# Fitting a nanobody to RuvC

How does one binder satisfy a surface that mixes greasy aromatic rings, charged groups and exposed backbone? Rings favor nonpolar cover, while polar atoms need partners once water is displaced. This is the problem posed by a site on bacterial RuvC, a crossover junction endodeoxyribonuclease. All structures and binding outcomes here are computer predictions, not measurements.

Target sequence: MTRILGIDPGSRITGYGLIEAEGNEVHYIKVGNIKTSTNSSFTDRLGIIFREISLIIEEYCPHEVAIEQVFMHRNPDSAIKLGQARGAAICAATNKLLPIFEYSPTQIKQAVVGHGHATKSQVQYMIRLLLKLTLTPTADEADALACAFCHSHTAFTFSEIAYSQKIIKRERGRGRYYR

Starting nanobody: QVQLVESGGGLVQAGGSLRLSCAVSGRTFVPVEMGWFRQAPGKEREFVATIRWSSGSTLYADSVKGRFTISRDTAKNMVFLQMNSLKIEDTALYYCAVKTAEIGPFGIVSNIKEYWGQGTQVTVSS

Here is the predicted structure of the unmutated complex.
Amino acid sequence: MTRILGIDPGSRITGYGLIEAEGNEVHYIKVGNIKTSTNSSFTDRLGIIFREISLIIEEYCPHEVAIEQVFMHRNPDSAIKLGQARGAAICAATNKLLPIFEYSPTQIKQAVVGHGHATKSQVQYMIRLLLKLTLTPTADEADALACAFCHSHTAFTFSEIAYSQKIIKRERGRGRYYR
Amino acid sequence: QVQLVESGGGLVQAGGSLRLSCAVSGRTFVPVEMGWFRQAPGKEREFVATIRWSSGSTLYADSVKGRFTISRDTAKNMVFLQMNSLKIEDTALYYCAVKTAEIGPFGIVSNIKEYWGQGTQVTVSS
């Protein structure tokens, strides 16, 4: 069992999600978000993000961290603040000696929905089905779970052998007469 | 580039044991998962065992469970396959494989890629 922490960084709201993976099996553990007040100084808000991610890592003991890429076509001031919030989350993970893996929105959408042009609603819907959630996560929570799921899907399958592994498992699932 | 070198193959009698080794070398990389695969004459390449680099979590094909043990040395970037109670059916070319991630210019890990060794022959005789 390998535990993955997905992070959806944001200066006001940072989403996080925890899953466990083994082979093709993926299990939900937890979602949540870290909210900071715009009335607090920006440096205090970064400190909150760092401390809360550090506490999540201490409590849940993930092995790997997945995080979404930052795009630079947005408002420059907002891009800088997002980058700094992202940096606070990254520092919390590196301070705990965890490897951090980055994914584009297109990669995440492809892994969760099956095409790179998926809407946020489609991603949110599919992640509930894939992880068998009994609750409806917030958008930030769903994005964090989707990032973690993308990492699990990308990292566990050797491309040349994955088809053979699936065929063997299908043949074994209902009857062993064919093996 | 990343290179994989398998060793430890050879001829062994049925019921015997053999230990395969695989060393990963090259530029700075982050191993994510390593594993052993095998191909017997006239058959497709099949999964044998994998180990997750971060957690040490293992997965085995049903045909080798209880007989084979995969392990890792994270300091040396090596993976091992201890093969016990060998059967004639275990005769194959055994490949080491790794999924690695690249360290980008700013230290963020991305671009998981798959590399394969040349294989080491294991022959089990009666």

Numbering is sequential along each chain, and residues are the binder's unless marked as the target's. CDR1 to CDR3 are the nanobody's binding loops. Each variant is built on and compared with the running best, initially the starting nanobody.

## Glu33 to Thr, Ser57 to Val

Q: Glu33 (CDR1) rests against target Phe156 and Phe158, and Ser57 (CDR2) hydrogen-bonds to the backbone of target Met1. Do Glu33 to Thr and Ser57 to Val improve, impair or maintain predicted binding?

A: They likely improve it, and both carry forward. Thr33 keeps target Phe158 and hydrogen-bonds to the backbone of target Ala155, while Val57 only grazes the target. Removing a charge beside aromatic rings may help, though neither mutation is tested alone.

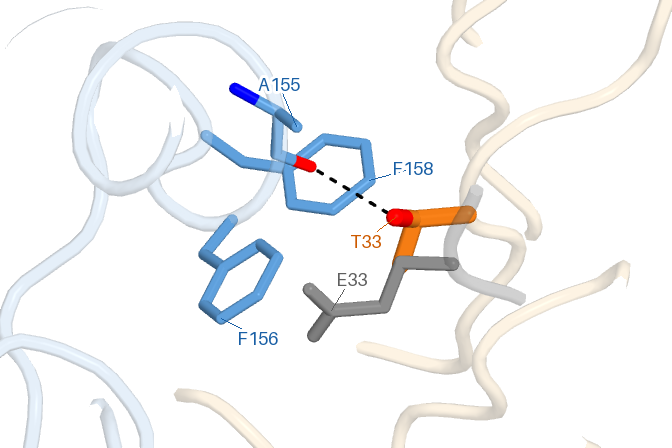
Glu33 to Thr near target Ala155, Phe156 and Phe158, with the old side chain gray, the new one orange and target residues blue. Each close-up shows one of several predicted models, with close polar atoms joined by dashes; the text counts only contacts that most of the models share.

## Thr33 to Tyr, Ser54 to Phe

Q: Thr33 bonds to the target backbone, and Ser54 (CDR2) brushes target Glu64 and Pro99. In the model, do Thr33 to Tyr and Ser54 to Phe tighten or loosen the complex?

A: They loosen the modelled complex. Tyr33 lies against target Ala155, Phe156 and Phe158, and Phe54 reaches target Pro99 and Phe101. The added packing may not repay the loss of Thr33's hydrogen bond.

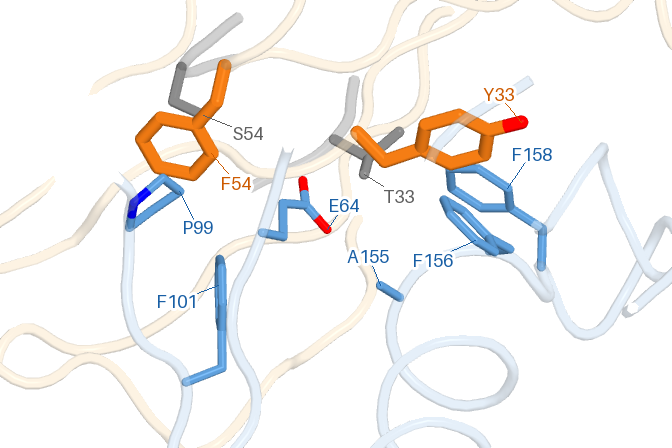
Thr33 to Tyr and Ser54 to Phe amid target Glu64, Pro99, Phe101, Ala155, Phe156 and Phe158.

## Arg52 to Lys, Ile112 to Val

Q: Arg52 (CDR2) forms a salt bridge with target Glu64, and Ile112 (CDR3) touches target Phe101, Tyr103, Thr154 and Ala155. Will Arg52 to Lys and Ile112 to Val let the binder engage more strongly?

A: No, less strongly, by prediction. Lys52 keeps the bridge, but Val112 retains only target Thr154. The shorter side chain plausibly underfills this patch, though lysine may share the blame.

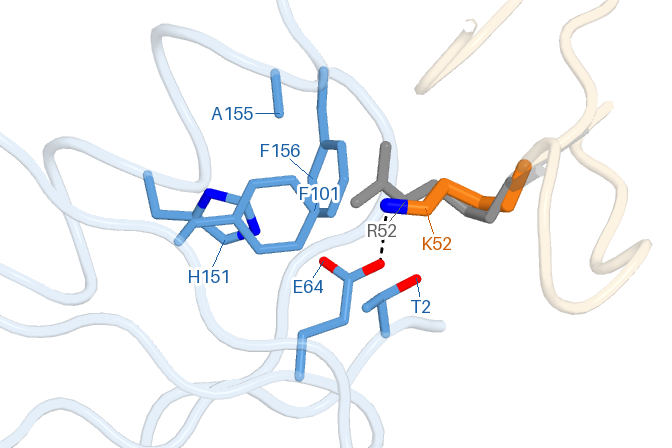
Arg52 to Lys near target Glu64 and Phe156.

## Ala101 to Ser, Asn111 to Pro

Q: Neither Ala101 nor Asn111, both in CDR3, touches the target consistently. What's the likely effect of Ala101 to Ser and Asn111 to Pro?

A: Likely a gain in binding, and this becomes the running best. Ser101 just brushes target Phe101, and Pro111 makes no lasting contact. Their contacts don't explain the gain, although proline might stiffen the loop.

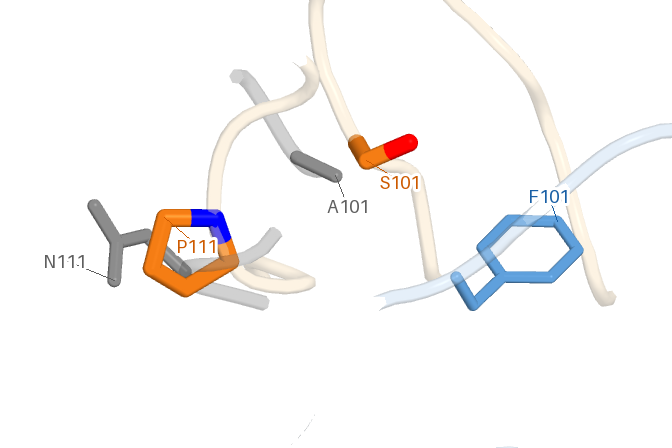
Ala101 to Ser and Asn111 to Pro, with target Phe101.

## Ser55 to Lys, Leu59 to Met

Q: In CDR2, Ser55 hydrogen-bonds to target Thr2 and touches target His63, while Leu59 meets target Gly23 and Phe156. Does the variant with Ser55 to Lys and Leu59 to Met bind less well than the running best?

A: Yes, far less well in the model. Lys55 loses target Thr2, and Met59 loses target Phe156. Giving up both a short hydrogen bond and nonpolar cover could account for this.

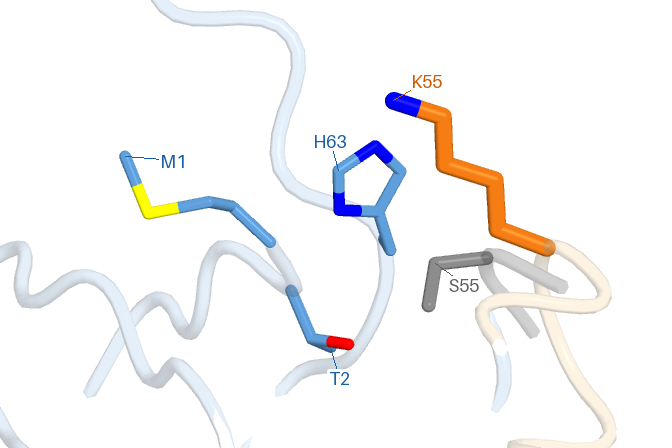
Ser55 to Lys beside target Met1, Thr2 and His63.

## Ser54 to Asp, Ser55 to Lys

Q: Ser54 now hydrogen-bonds to target Glu64, and Ser55 to target Thr2. Do Ser54 to Asp and Ser55 to Lys improve complementarity?

A: No, predicted binding worsens sharply. The model cannot place the binder reliably, so the new contacts are unknown. Aspartate may repel target Glu64, and both hydroxyls are gone.

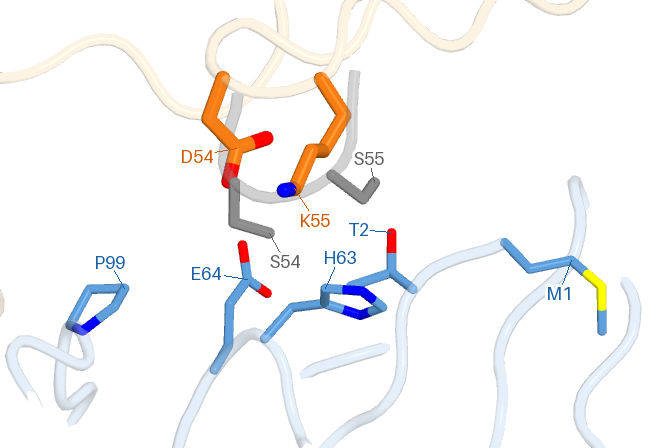
Ser54 to Asp and Ser55 to Lys, with target Thr2, His63 and Glu64.

## Val57 to Gln, Val109 to Leu

Q: Val57 now rests on target Met1, while Val109 (CDR3) has no stable contact. Do Val57 to Gln and Val109 to Leu improve, impair or maintain predicted binding?

A: They likely improve it, and both are kept. Gln57 still touches target Met1. Leu109 covers target Pro99, Ile100 and Phe101, and its backbone hydrogen-bonds to that of target Ile100 and Glu102. Leucine's reach may seat the loop along this strand, though Gln57 could contribute too.

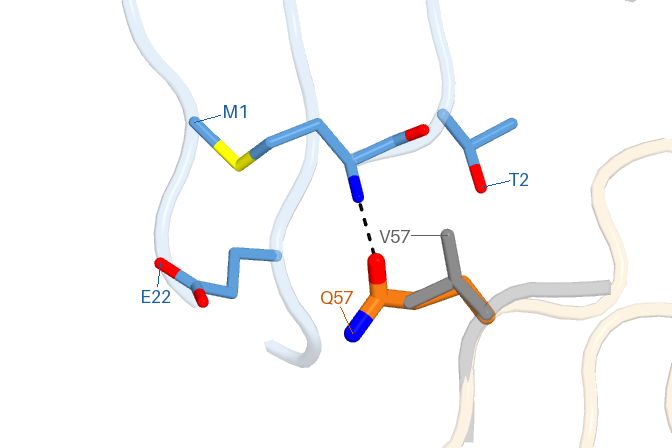
Val57 to Gln near target Met1, Thr2 and Glu22.

## Thr50 to Gly, Ile112 to Tyr

Q: Thr50 (CDR2) skims target Phe158, and Ile112 sits against target Phe101 and Thr154. Do Thr50 to Gly and Ile112 to Tyr tighten or loosen the modelled complex?

A: They loosen it greatly in the prediction, and the binder shifts. Tyr112 trades target Phe101 for target Tyr103, and Gly50 hardly touches target Phe156. The ring may be too bulky, or glycine may make CDR2 too flexible.

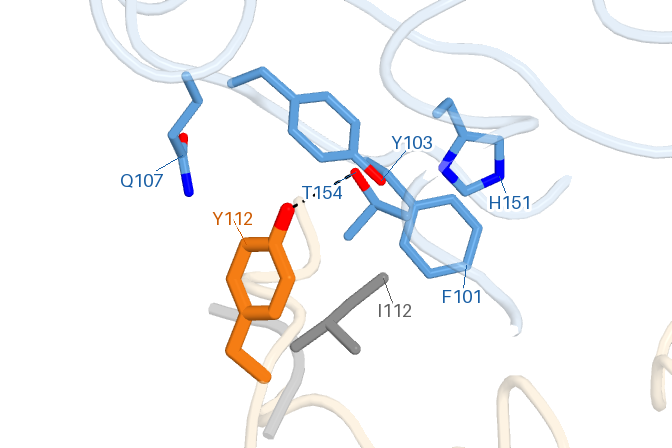
Ile112 to Tyr among target Phe101, Tyr103 and Thr154.

## Arg52 to Lys, Ser54 to Met

Q: Arg52 and Ser54 both bond to target Glu64. Will Arg52 to Lys and Ser54 to Met strengthen engagement?

A: No, predicted engagement is much weaker. The binder moves, with Lys52 against target Phe156 and Met54 against target Pro99. Target Glu64 loses both partners, which probably undermines CDR2's hold.

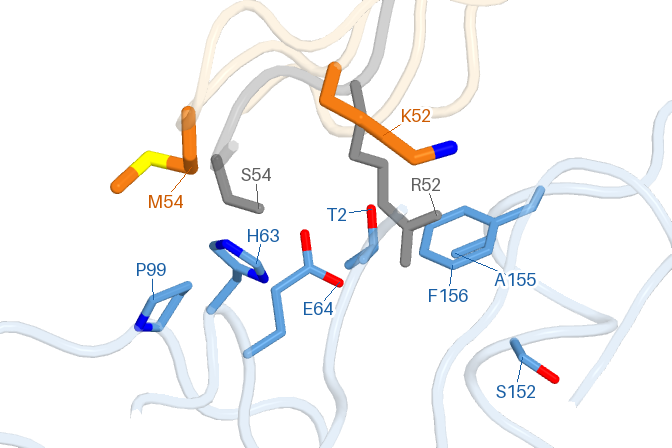
Arg52 to Lys and Ser54 to Met around target Glu64, Pro99 and Phe156.

## Arg52 to Leu, Ser54 to Asp

Q: Arg52 offers target Glu64 a positive charge, and Ser54 offers a hydroxyl. What's the likely effect of Arg52 to Leu and Ser54 to Asp?

A: Likely a large loss in binding. In a shifted pose, Leu52 meets target Phe156 and Asp54 finds no steady partner. Replacing an attraction with a possible repulsion is a plausible cause.

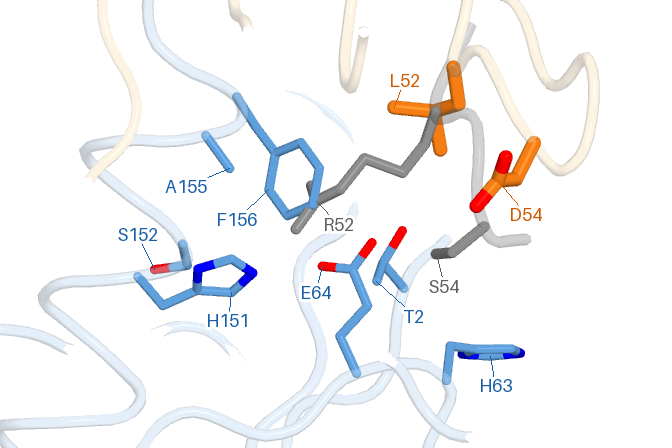
Arg52 to Leu and Ser54 to Asp around target Glu64 and Phe156.

## Arg52 to Lys, Leu59 to Phe

Q: Arg52 contacts target Thr2 and Glu64, and Leu59 covers target Phe156. Does the variant with Arg52 to Lys and Leu59 to Phe bind less well than the running best?

A: Yes, it is predicted to bind much less well. Lys52 keeps both contacts, but Phe59 leaves target Phe156 for target Glu22 and Gly23. That lost cover may matter, as with Met59, or lysine may imitate arginine's broad charged group poorly.

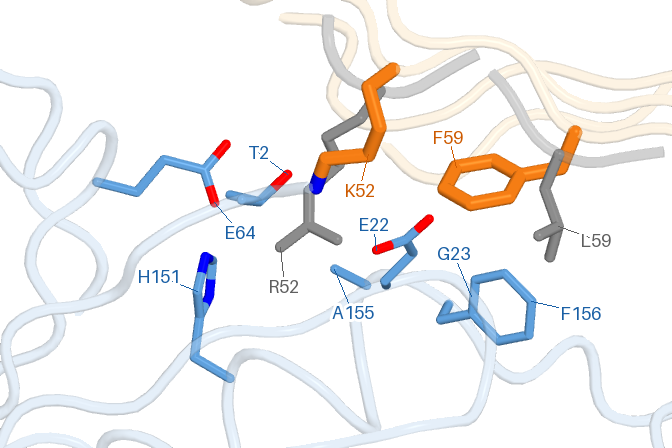
Arg52 to Lys and Leu59 to Phe near target Glu22, Gly23, Glu64 and Phe156.

## Arg52 to Gln, Ser110 to Ile

Q: Arg52 pairs with target Glu64, and Ser110 (CDR3) lightly touches target Glu102. Do Arg52 to Gln and Ser110 to Ile improve complementarity?

A: No, computed binding worsens. Neutral Gln52 lies against target Phe156, and Ile110 has no regular contact. The binder shifts and Leu109 loses a backbone bond, possibly because the salt bridge no longer steadies the pose.

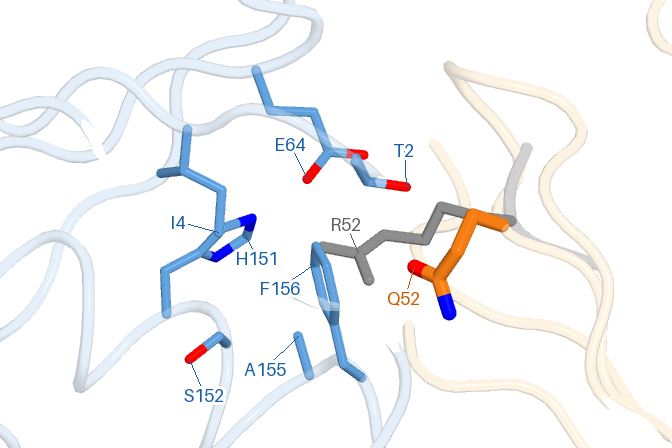
Arg52 to Gln near target Thr2, Glu64 and Phe156.

## Ser54 to Arg, Ser101 to Arg

Q: Ser54 bonds to target Glu64, and Ser101 now rests on target Phe101. Do Ser54 to Arg and Ser101 to Arg improve, impair or maintain predicted binding?

A: They likely impair it severely. Arg101 keeps its contact, but Arg54 bonds to the backbone of target His63 and Leu97. The pose changes and Arg52's salt bridge breaks, suggesting that position 54 needs a small residue even when a larger one offers a complementary charge.

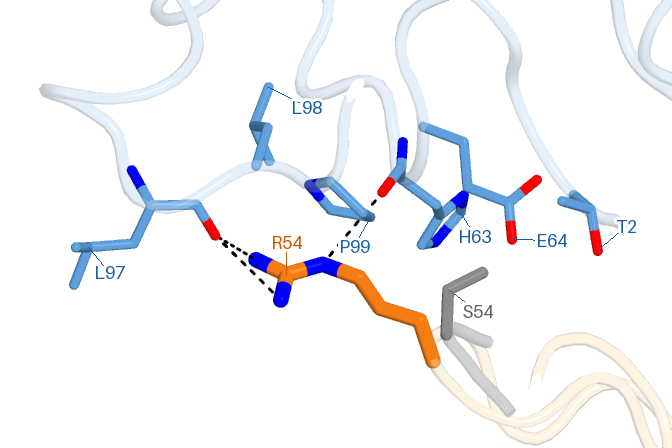
Ser54 to Arg near target His63, Glu64, Leu97 and Pro99.

## Val98 to Leu, Lys99 to Arg

Q: In CDR3, Val98 grazes target Phe158, and Lys99 hydrogen-bonds to the backbone of target Thr154 and Thr157. Do Val98 to Leu and Lys99 to Arg tighten or loosen the modelled complex?

A: The predicted complex is far looser. Both new residues keep those contacts, so local interactions don't explain it. Ile108 and Leu109 lose some packing, hinting that extra bulk disturbs the loop.

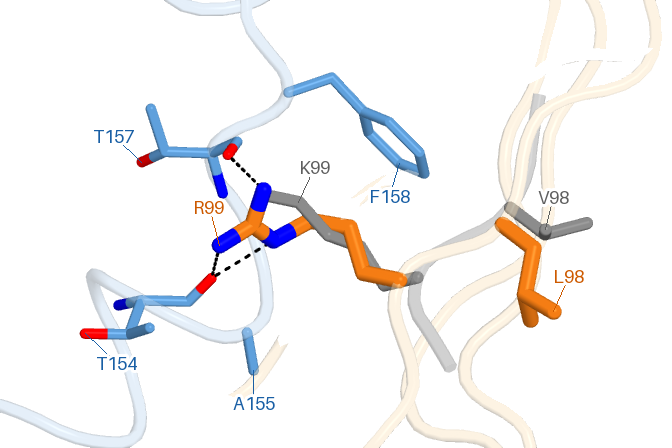
Val98 to Leu and Lys99 to Arg beside target Thr154, Thr157 and Phe158.

## Ala97 to Val, Glu114 to Leu

Q: Ala97 and Glu114 (CDR3) both touch target Phe158, and Glu114 hydrogen-bonds to target Ser159. Will Ala97 to Val and Glu114 to Leu strengthen engagement?

A: No, modelled engagement is far weaker. Both still touch target Phe158, but the binder shifts and framework contacts with target Ile161 and Tyr163 go. Leucine's side chain cannot hydrogen-bond, and valine may crowd the ring.

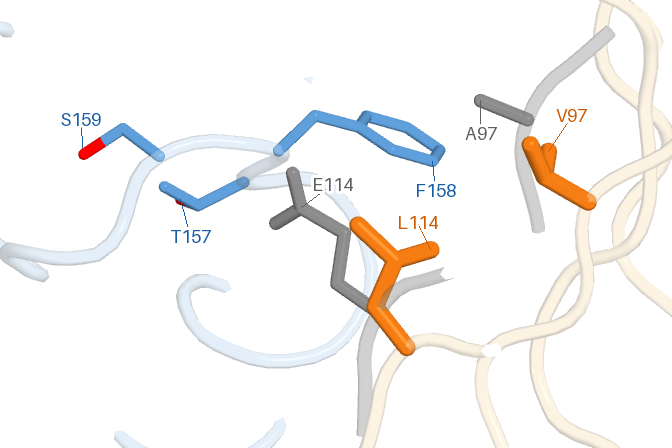
Ala97 to Val and Glu114 to Leu beside target Thr157, Phe158 and Ser159.

## What this target wants

The best design carries Thr33, Gln57, Ser101, Leu109 and Pro111. It is predicted to bind far better than the start, with a confidently modelled interface.

Final nanobody: QVQLVESGGGLVQAGGSLRLSCAVSGRTFVPVTMGWFRQAPGKEREFVATIRWSSGQTLYADSVKGRFTISRDTAKNMVFLQMNSLKIEDTALYYCAVKTSEIGPFGILSPIKEYWGQGTQVTVSS

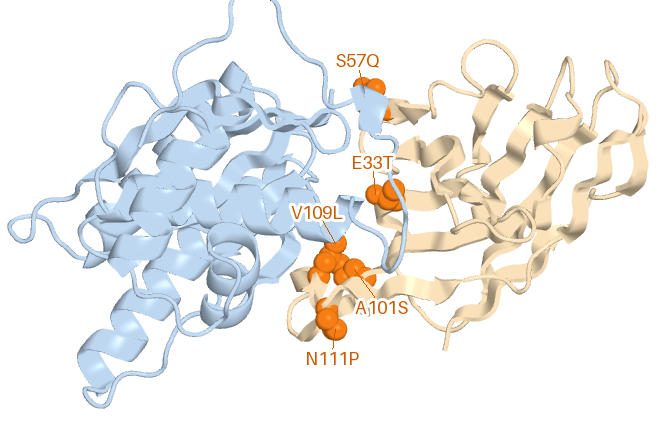
The final complex, with the target pale blue, the binder pale orange and side chains that differ from the start as orange spheres.

Because mutations come in pairs, preferences at single positions are inferences. The predictions favor well-fitted nonpolar cover: Phe37, Ala97 and Trp116 around target Phe158, Leu59 on target Phe156, and Leu109 and Ile112 on target Phe101.

They also favor specific polar partners. Arg52 and a small hydroxyl at 54 serve target Glu64, and Ser55 serves target Thr2. Thr33, Lys99 and Glu114 bond to the target backbone between Thr154 and Ser159, while Leu109's backbone pairs with the target strand.

The predictions argue against bulk or negative charge at 54, lysine at 55, and replacing Arg52. Even conservative swaps at 52, 99 and 112 appear only in variants predicted to bind worse, so a matching charge or a similar shape may not be enough.